Researcher: The target is a DUF177 domain-containing protein from Acidobacteriota: MLRIALELADTEPVDFRQELSLPEGVGGEDVLAWEPVYFAGRLKKSGSGYAVVGTVSGRGHLRCVRCLGEFEFAFEERFSVQMLPLALAPQEEEVQLTRKDLDVRFYSEPVLDLLELACEQVELALPVKPLCREDCLGLCPRCGADLNQGACGCPPEVDERWHKLLDFRPVS

The starting design is a 68-residue minibinder: QRDFILRYKRSENKFLFGRDGELTPSPEDLDEISSEEEVDRMVEENFPEEPERREGRKLRLLMLRLLR

A model of the two together, with the target as the first chain:
């Protein structure tokens, strides 16, 4: 069961631990595939609603935005979310939002959907622009070769002066 | 520690955003944001590095929910 009735936490906290297969499309076009995601935590009564705290971890296969190569992205993130009934959501014409609002969710159906929450937490773990490594050299603009695999050998119309400087190597 | 200013205008379905600096900006100085592209640009410009990137990702998610 991937859905937990919130009222189950009214008397004592509810622990959960799930291995989840994420639906297609989580994380957008730069995500090629997800391995199973491990999602564990605790649901407890908190104020006028509920609190969910836990961890999400796993591995994904992403496409580097510079070299277009596939690379493995591993993550482990802690999360804390406050769930409040939709009736308690601010209704004013102008609403000031603060840091506390970033981890608040408003619900109409009183259930915790583990897959839905996990997908959200996985998206929060992703880099905005995936890079296989911080110093990825990308693709050669002439031939499209992956420069991280070594020089591509293209004649350097732009690089001619640079080749002469490389022959003049600094010590160290 | 720096903070941000975010207001949601419900009837107009848009946000006013600014970073809290040494001087509090006036309302005219806040950026108007009403599309996913503008949200993404704001987050990239204002939350580029860890640990602020995680906060920026949360802010993006909140804003996109409200713009719907």
């Amino acid at each position: 069961m991937l859905r937990i009735a919130l009222e189950l936490a009214d008397t004592e906290p509810v622990d959960f631990r799930q291995e989840l297969s994420l639906p297609e499309g989580v994380g957008g076009e730069d995500v090629l595939a997800w391995e199973p995601v491990y999602f564990a935590g605790r649901l407890k009564k908190s104020g006028s609603g509920y609190a969910v705290v836990g961890t999400v971890s796993g591995r994904g296969h992403l496409r580097c935005v510079r070299c277009l190569g596939e690379f493995e992205f591993a993550f482990e993130e802690r999360f804390s979310v406050q769930m409040l009934p939709l009736a308690l959501a601010p209704q004013e014409e102008e609403v000031q939002l603060t840091r506390k609002d970033l981890d608040v969710r408003f619900y109409s159906e009183p259930v915790l959907d583990l897959l839905e929450l996990a997908c959200e937490q996985v998206e929060l773990a992703l880099p905005v622009k995936p890079l296989c490594r911080e110093d990825c050299l990308g693709l050669c603009p002439r031939c499209g070769a992956d420069l991280n695999q070594g020089a591509c050998g293209c004649p350097p119309e732009v690089d001619e002066r640079w080749h002469k400087l490389l022959d003049f190597r600094p010590v160290s | 520690q720096r903070d941000f200013i975010l207001r949601y205008k419900r009837s107009e379905n848009k946000f006013l955003f600014g970073r809290d600096g040494e001087l509090t900006p006036s309302p005219e100085d806040l950026d108007e944001i009403s599309s996913e592209e503008e949200v993404d640009r704001m987050v990239e410009e204002n939350f580029p590095e860890e640990p602020e990137r995680r906060e920026g990702r949360k802010l993006r998610l909140l804003m996109l929910r409200l713009l719907r």

How does it sit?

Modeller: Every structure and outcome here is a computed prediction, not a laboratory measurement. The binder's first strand pairs with target Val95 and Leu97, and binder Arg10 hydrogen-bonds to the target's loop backbone from Pro90 to Glu93. The binder's second helix lies against target Leu102 and Leu124, flanked by salt bridges. All substitutions are in the binder, and residues numbered above 68 are the target's.

Researcher: With that as the working design, should we expect p.Arg7Tyr + p.Tyr8Arg + p.Lys58Tyr + p.Leu61Met to improve it?

Modeller: No, expect a steep decline. Arg7 hydrogen-bonds to target Gln96, and Lys58 forms a salt bridge with Asp103 that neutral tyrosine cannot reproduce. That may contribute, but the variant cannot be placed reliably, so its contacts are unknown.

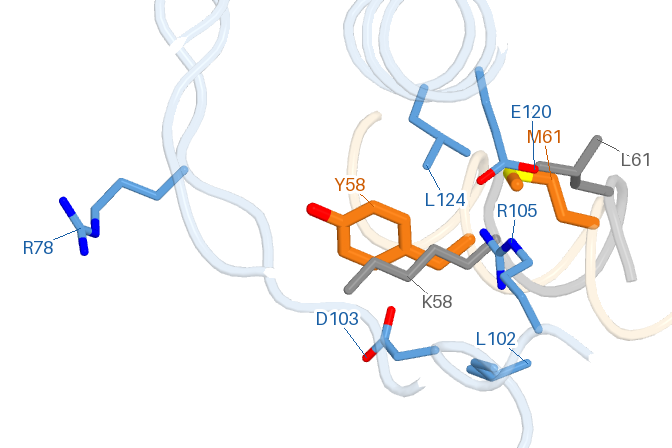
Binder p.Lys58Tyr + p.Leu61Met, overlaid on the earlier pose near target Asp103 and Leu124, with old side chains gray, new ones orange and target residues blue. Each close-up shows one of several predicted models, with close polar atoms joined by dashes; the text follows the consensus of the predictions, so the two can differ.

Researcher: Is p.Asp3Phe + p.Ile5Val + p.Arg10His + p.Lys58Tyr deleterious to binding?

Modeller: Yes, it is predicted to be severely deleterious, and no dependable pose emerges. The charges pairing with target Arg99 and Asp103 disappear, as does the arginine gripping the loop, so the blame cannot be assigned.

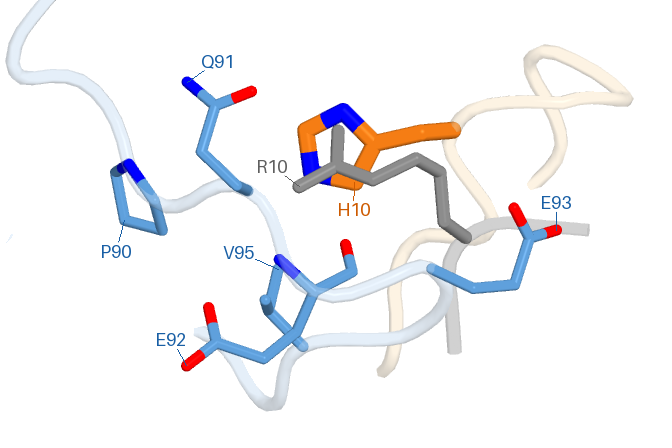
Binder p.Arg10His beside target Pro90 to Glu93.

Researcher: Does p.Asp3Gly + p.Glu55Lys + p.Arg57Leu reduce binding?

Modeller: Yes, predicted binding falls sharply. Asp3 and Glu55 both pair with target Arg99; glycine loses steady contact, and lysine brings a like charge that only grazes it. Leu57 still rests on target Leu124 but lacks arginine's hydrogen bond to the Leu126 backbone.

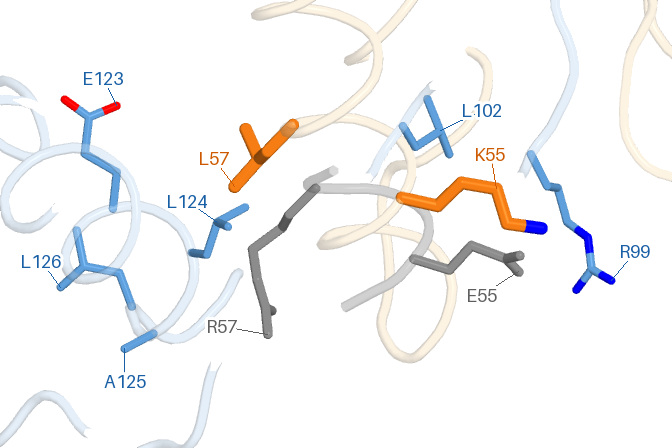
Binder p.Glu55Lys + p.Arg57Leu with target Arg99, Leu124 and Leu126.

Researcher: If we introduce p.Asp3Asn + p.Lys9His + p.Leu66Val, should the binder improve?

Modeller: No, expect no meaningful change, so the working design stays. Asn3 gives up the salt bridge to target Arg99, suggesting that bridge is dispensable. His9 lies against Glu94 as lysine does, and position 66 hardly participates either way.

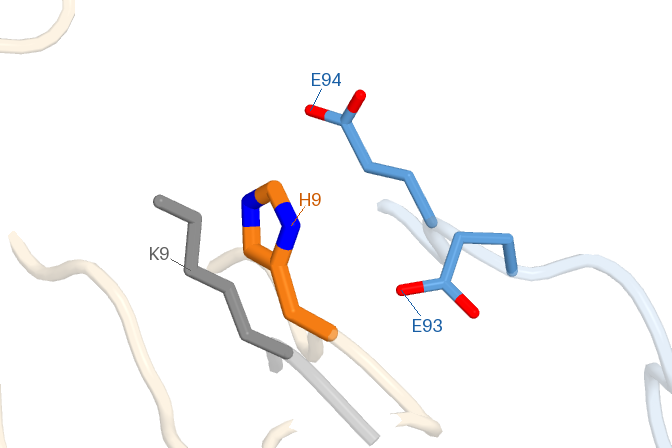
Binder p.Lys9His beside target Glu93 and Glu94.

Researcher: Is p.Leu6Ala + p.Arg10Lys + p.Arg54Gln + p.Leu62Met deleterious?

Modeller: Yes, strongly so in the prediction. Ala6 keeps its backbone pairing with target Leu97 but loses the side-chain packing. Lys10 loses contact with Gln91, and Gln54 loses the Glu77 salt bridge. Met62's new packing against Leu97 and Leu102 apparently cannot compensate.

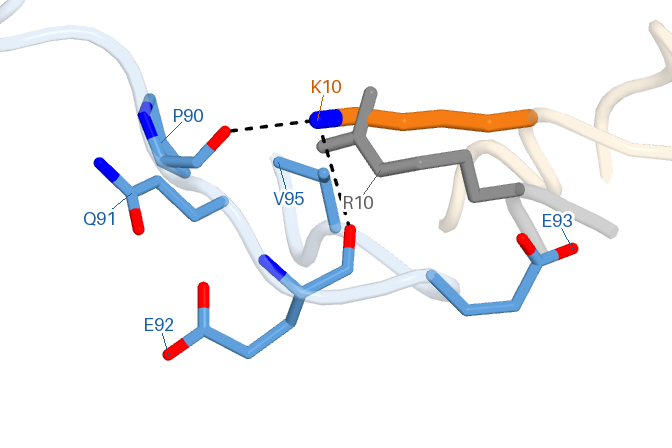
Binder p.Arg10Lys with target Pro90 to Glu93.

Researcher: Does p.Arg10His + p.Phe15Leu + p.Lys58Arg reduce binding?

Modeller: Yes, a large reduction is predicted. His10 lacks arginine's hydrogen bonds to the target backbone at Gln91 and Glu92. Arg58 retains the Asp103 salt bridge, and position 15 loses only a glancing contact, so histidine's shorter reach is a plausible cause.

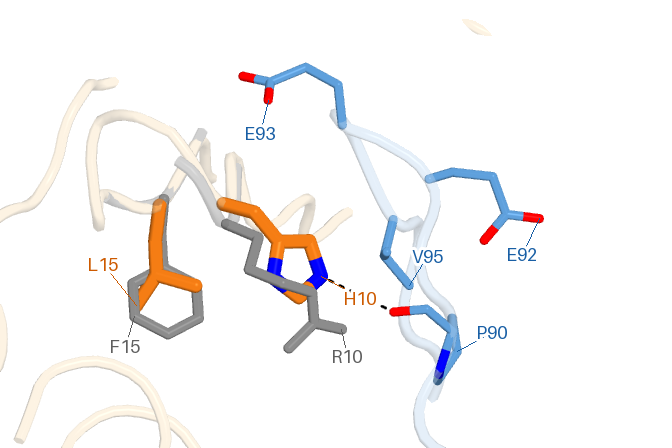
Binder p.Arg10His + p.Phe15Leu near target Pro90, Glu92 and Glu93, with the old binder overlaid on the new pose.

Researcher: Should we expect improvement from p.Phe4Trp + p.Leu23Pro + p.Leu59Ile?

Modeller: Yes, improvement is expected, and this becomes the working design. Trp4 keeps phenylalanine's contact with target Arg99 and adds Thr98. Ile59 preserves the Leu102 contact, Pro23 makes no lasting contact, and binder Leu62 now meets Leu97. The larger ring may help by covering more surface, though this step doesn't isolate it.

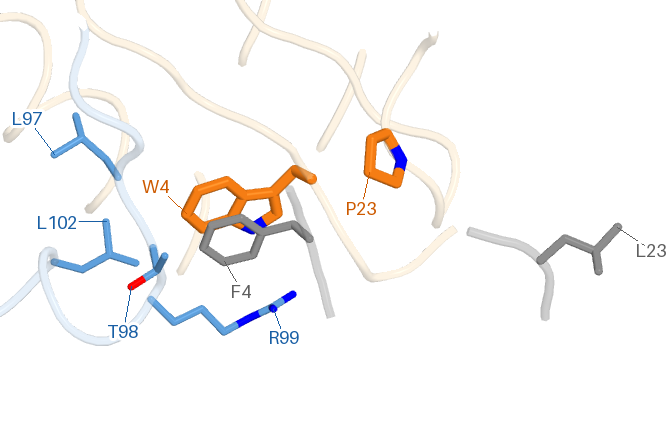
Binder p.Phe4Trp + p.Leu23Pro, shown with target Thr98 and Arg99.

Researcher: Is p.Asp3Pro + p.Tyr8Ile + p.Arg53Phe + p.Leu62Gly deleterious?

Modeller: Yes, the predicted damage is large. Ile8 adds packing against target Val95 and Phe53 keeps the Val128 contact, but Pro3 loses Arg99 and Gly62 loses Leu97. Glycine may also destabilize the helix.

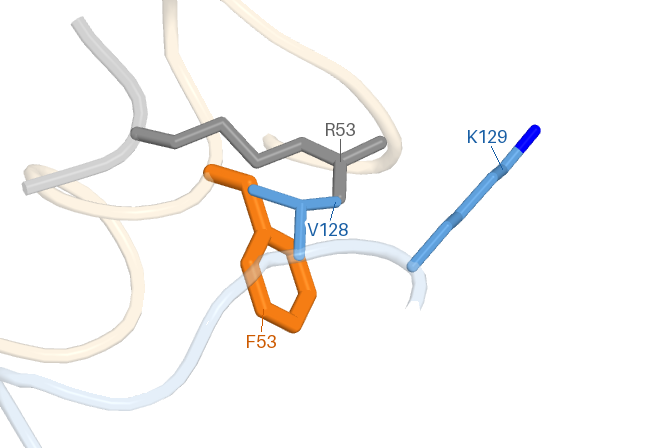
Binder p.Arg53Phe beside target Val128 and Lys129.

Researcher: Does p.Arg2Tyr + p.Ser11Arg + p.Leu61Trp + p.Arg65Tyr reduce binding?

Modeller: Yes, predicted binding drops. Arg11 replaces a hydrogen bond to target Glu93 with a salt bridge, and Trp61 adds contact with Arg105. However, Tyr65 loses arginine's Glu120 salt bridge and Arg105 packing, which may outweigh those additions.

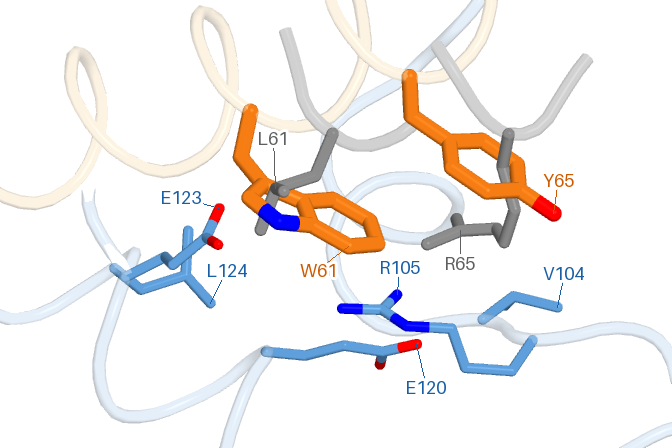
Binder p.Leu61Trp + p.Arg65Tyr with target Arg105, Glu120 and Leu124.

Researcher: If we introduce p.Trp4Ile + p.Leu6Met + p.Arg10Tyr + p.Arg57Tyr, should the binder improve?

Modeller: No, expect a major decline, with no trustworthy placement. This step replaces the side chains packing along target Leu97 to Arg99 and both arginines that bond to backbone near Pro90 and Pro127. Any of these could matter.

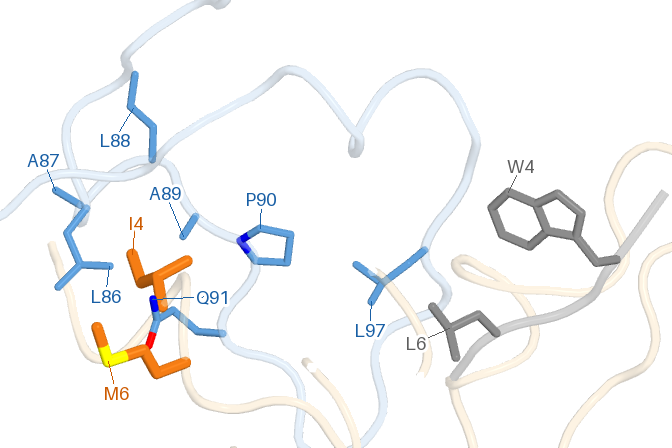
Binder p.Trp4Ile + p.Leu6Met, overlaid on the earlier pose, with target Leu86 to Gln91 and Leu97.

Researcher: Is p.Arg7Ser + p.Arg10His + p.Arg65Trp deleterious?

Modeller: Yes, it is predicted to be. Short Ser7 loses the salt bridge to target Glu94 and the hydrogen bond to Gln96, while His10 lets go of Pro90 and Gln91. Trp65 trades the Glu120 salt bridge for packing against Leu86 and Phe106, seemingly too little to offset the polar losses.

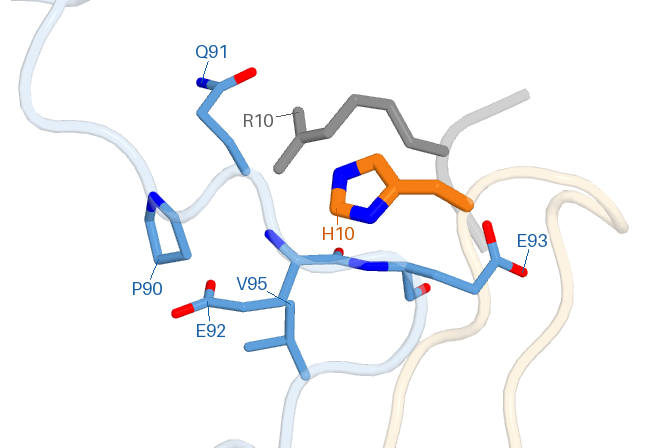
Binder p.Arg10His near target Pro90 to Glu93 and Val95.

Researcher: Does p.Arg10Thr + p.Arg53Lys + p.Arg65Met reduce binding?

Modeller: Yes, modelled binding is far weaker. Thr10 keeps bonds to target Glu92 and Glu93 but loses the Pro90 bond and arginine's packing along the loop. Lys53 still meets Val128, while uncharged Met65 touches Arg105 and Phe106 without pairing with Glu120.

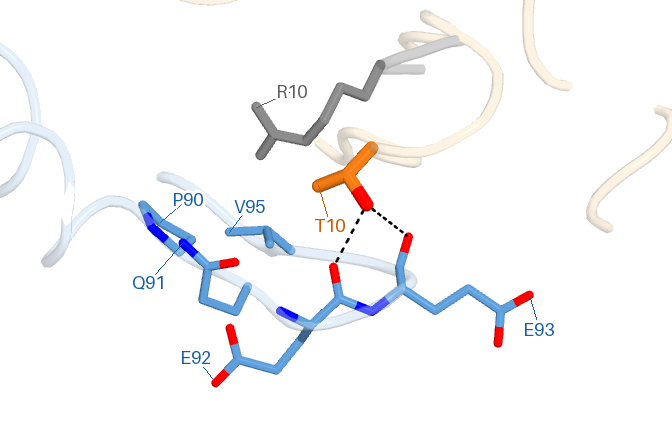
Binder p.Arg10Thr beside target Pro90 to Glu93.

Researcher: Should we expect p.Ile5Gln + p.Glu50Ala + p.Lys58Tyr to improve the binder?

Modeller: No, expect a steep decline and an uncertain pose. Ile5 and Glu50 have little contact in the working design, so suspicion falls on losing Lys58, whose hydrocarbon stem lies against target Leu102 and Leu124 while its charged tip meets Asp103.

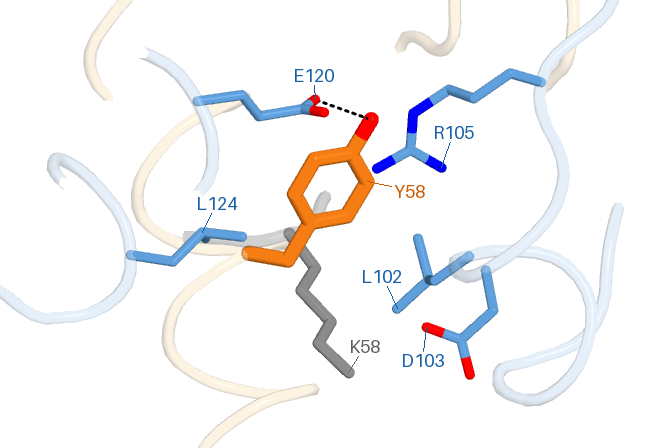
Binder p.Lys58Tyr with target Leu102, Asp103 and Leu124.

Researcher: Is p.Arg10Ala + p.Ser11Ala + p.Ile59Phe deleterious?

Modeller: Yes, the prediction is much worse. Alanines cannot supply the side-chain hydrogen bonds that Arg10 and Ser11 make to the target loop, and phenylalanine might crowd Leu102. Without a reliable pose, both explanations remain inferences.

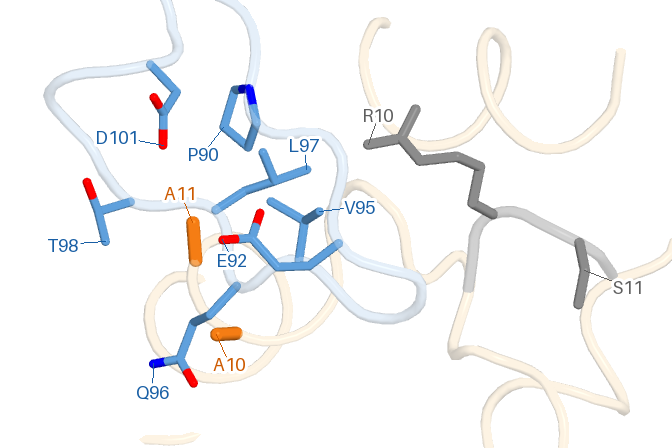
Binder p.Arg10Ala + p.Ser11Ala, overlaid on the earlier pose, with target Pro90, Glu92 and Val95.

Researcher: Does p.Asp3Asn + p.Ile5Val + p.Asp31Glu + p.Pro51Glu reduce binding?

Modeller: No, predicted binding increases, and this becomes the working design. Asn3 hydrogen-bonds to target Arg99 in place of a salt bridge, and Val5, like isoleucine, only brushes Gln96. Glu31 and Glu51 make no lasting contact, yet binder Glu50 now engages Pro127 and Val128, and Arg10 bonds to the Gln91 backbone. Removing proline may let the helix settle differently, but the substituted residues' own contacts don't explain the gain.

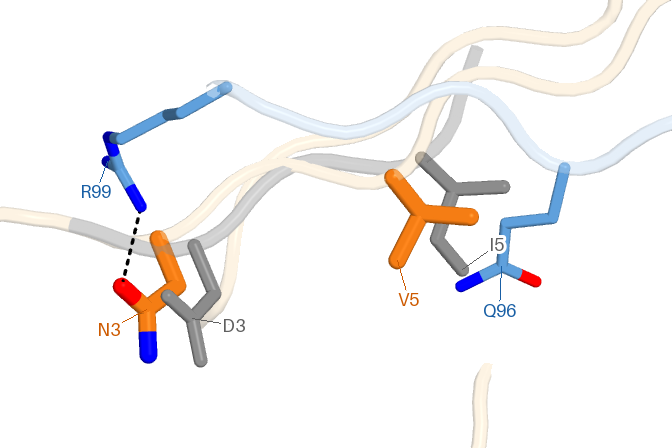
Binder p.Asp3Asn + p.Ile5Val beside target Gln96 and Arg99.

Researcher: If we introduce p.Leu6Met + p.Arg10Tyr + p.Glu12Arg + p.Arg65Met, should we expect improvement?

Modeller: No, expect a large decline, with the binder's position unresolved. The step removes Arg10's side-chain bonds to the target loop and Arg65's salt bridge to Glu120, and alters the side chain against Leu97. Their effects cannot be separated.

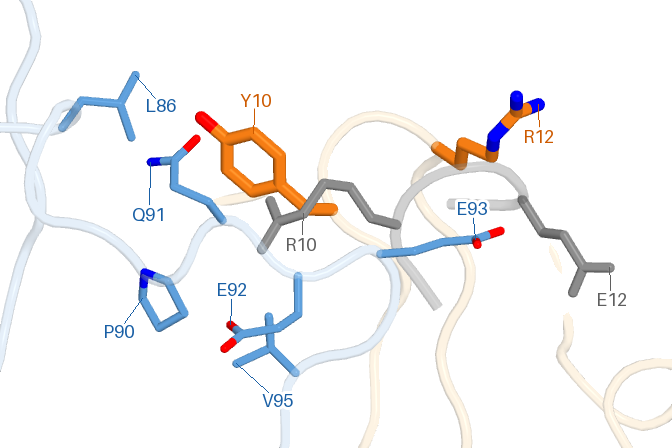
Binder p.Arg10Tyr + p.Glu12Arg with target Leu86 and Pro90 to Glu93.

Researcher: Which design is best overall?

Modeller: The best predicted design carries p.Phe4Trp + p.Leu23Pro + p.Leu59Ile together with p.Asp3Asn + p.Ile5Val + p.Asp31Glu + p.Pro51Glu. It improves on the start, and its interface is modelled with confidence: QRNWVLRYKRSENKFLFGRDGEPTPSPEDLEEISSEEEVDRMVEENFPEEEERREGRKIRLLMLRLLR

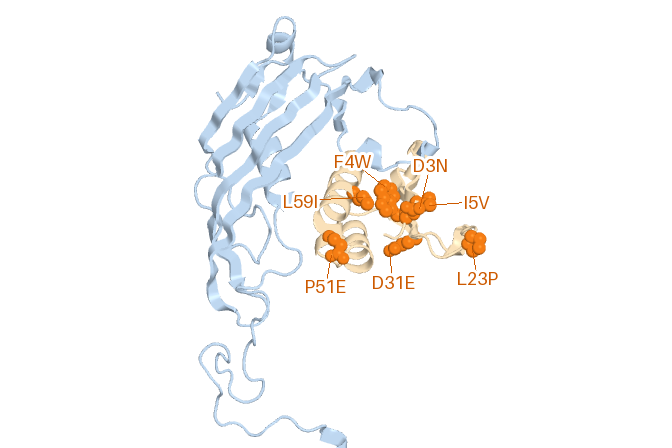
The whole final complex, with the target pale blue, the binder pale orange and side chains that differ from the start as orange spheres.

Researcher: What does this target want from a binder?

Modeller: Substitutions come in groups here, so individual preferences are inferred. The predictions favor a strand whose backbone pairs with target Val95 and Leu97, carrying a large aromatic at position 4 against Thr98 and Arg99, leucine at 6 against Leu97, and arginine at 7 for Glu94 and Gln96. They favor arginine at 10, long and rich in hydrogen-bond donors, for the target's loop backbone. Every variant replacing it fares worse, even with lysine.

Along the helix, they favor aliphatic side chains at 59, 61 and 62 against target Leu102, Leu124 and Leu97, respectively. Around these, binder Glu55 pairs with target Arg99, Arg54 with Glu77, Lys58 with Asp103 and Arg65 with Glu120, while Arg57 bonds to the backbone around Leu126. Position 3 tolerates neutral asparagine.

The predictions argue against tyrosine at 58, charge reversal at 55, shrinking Leu6 or Leu62, and trading the arginines at 57 or 65 for hydrophobic bulk, even when that creates new contacts.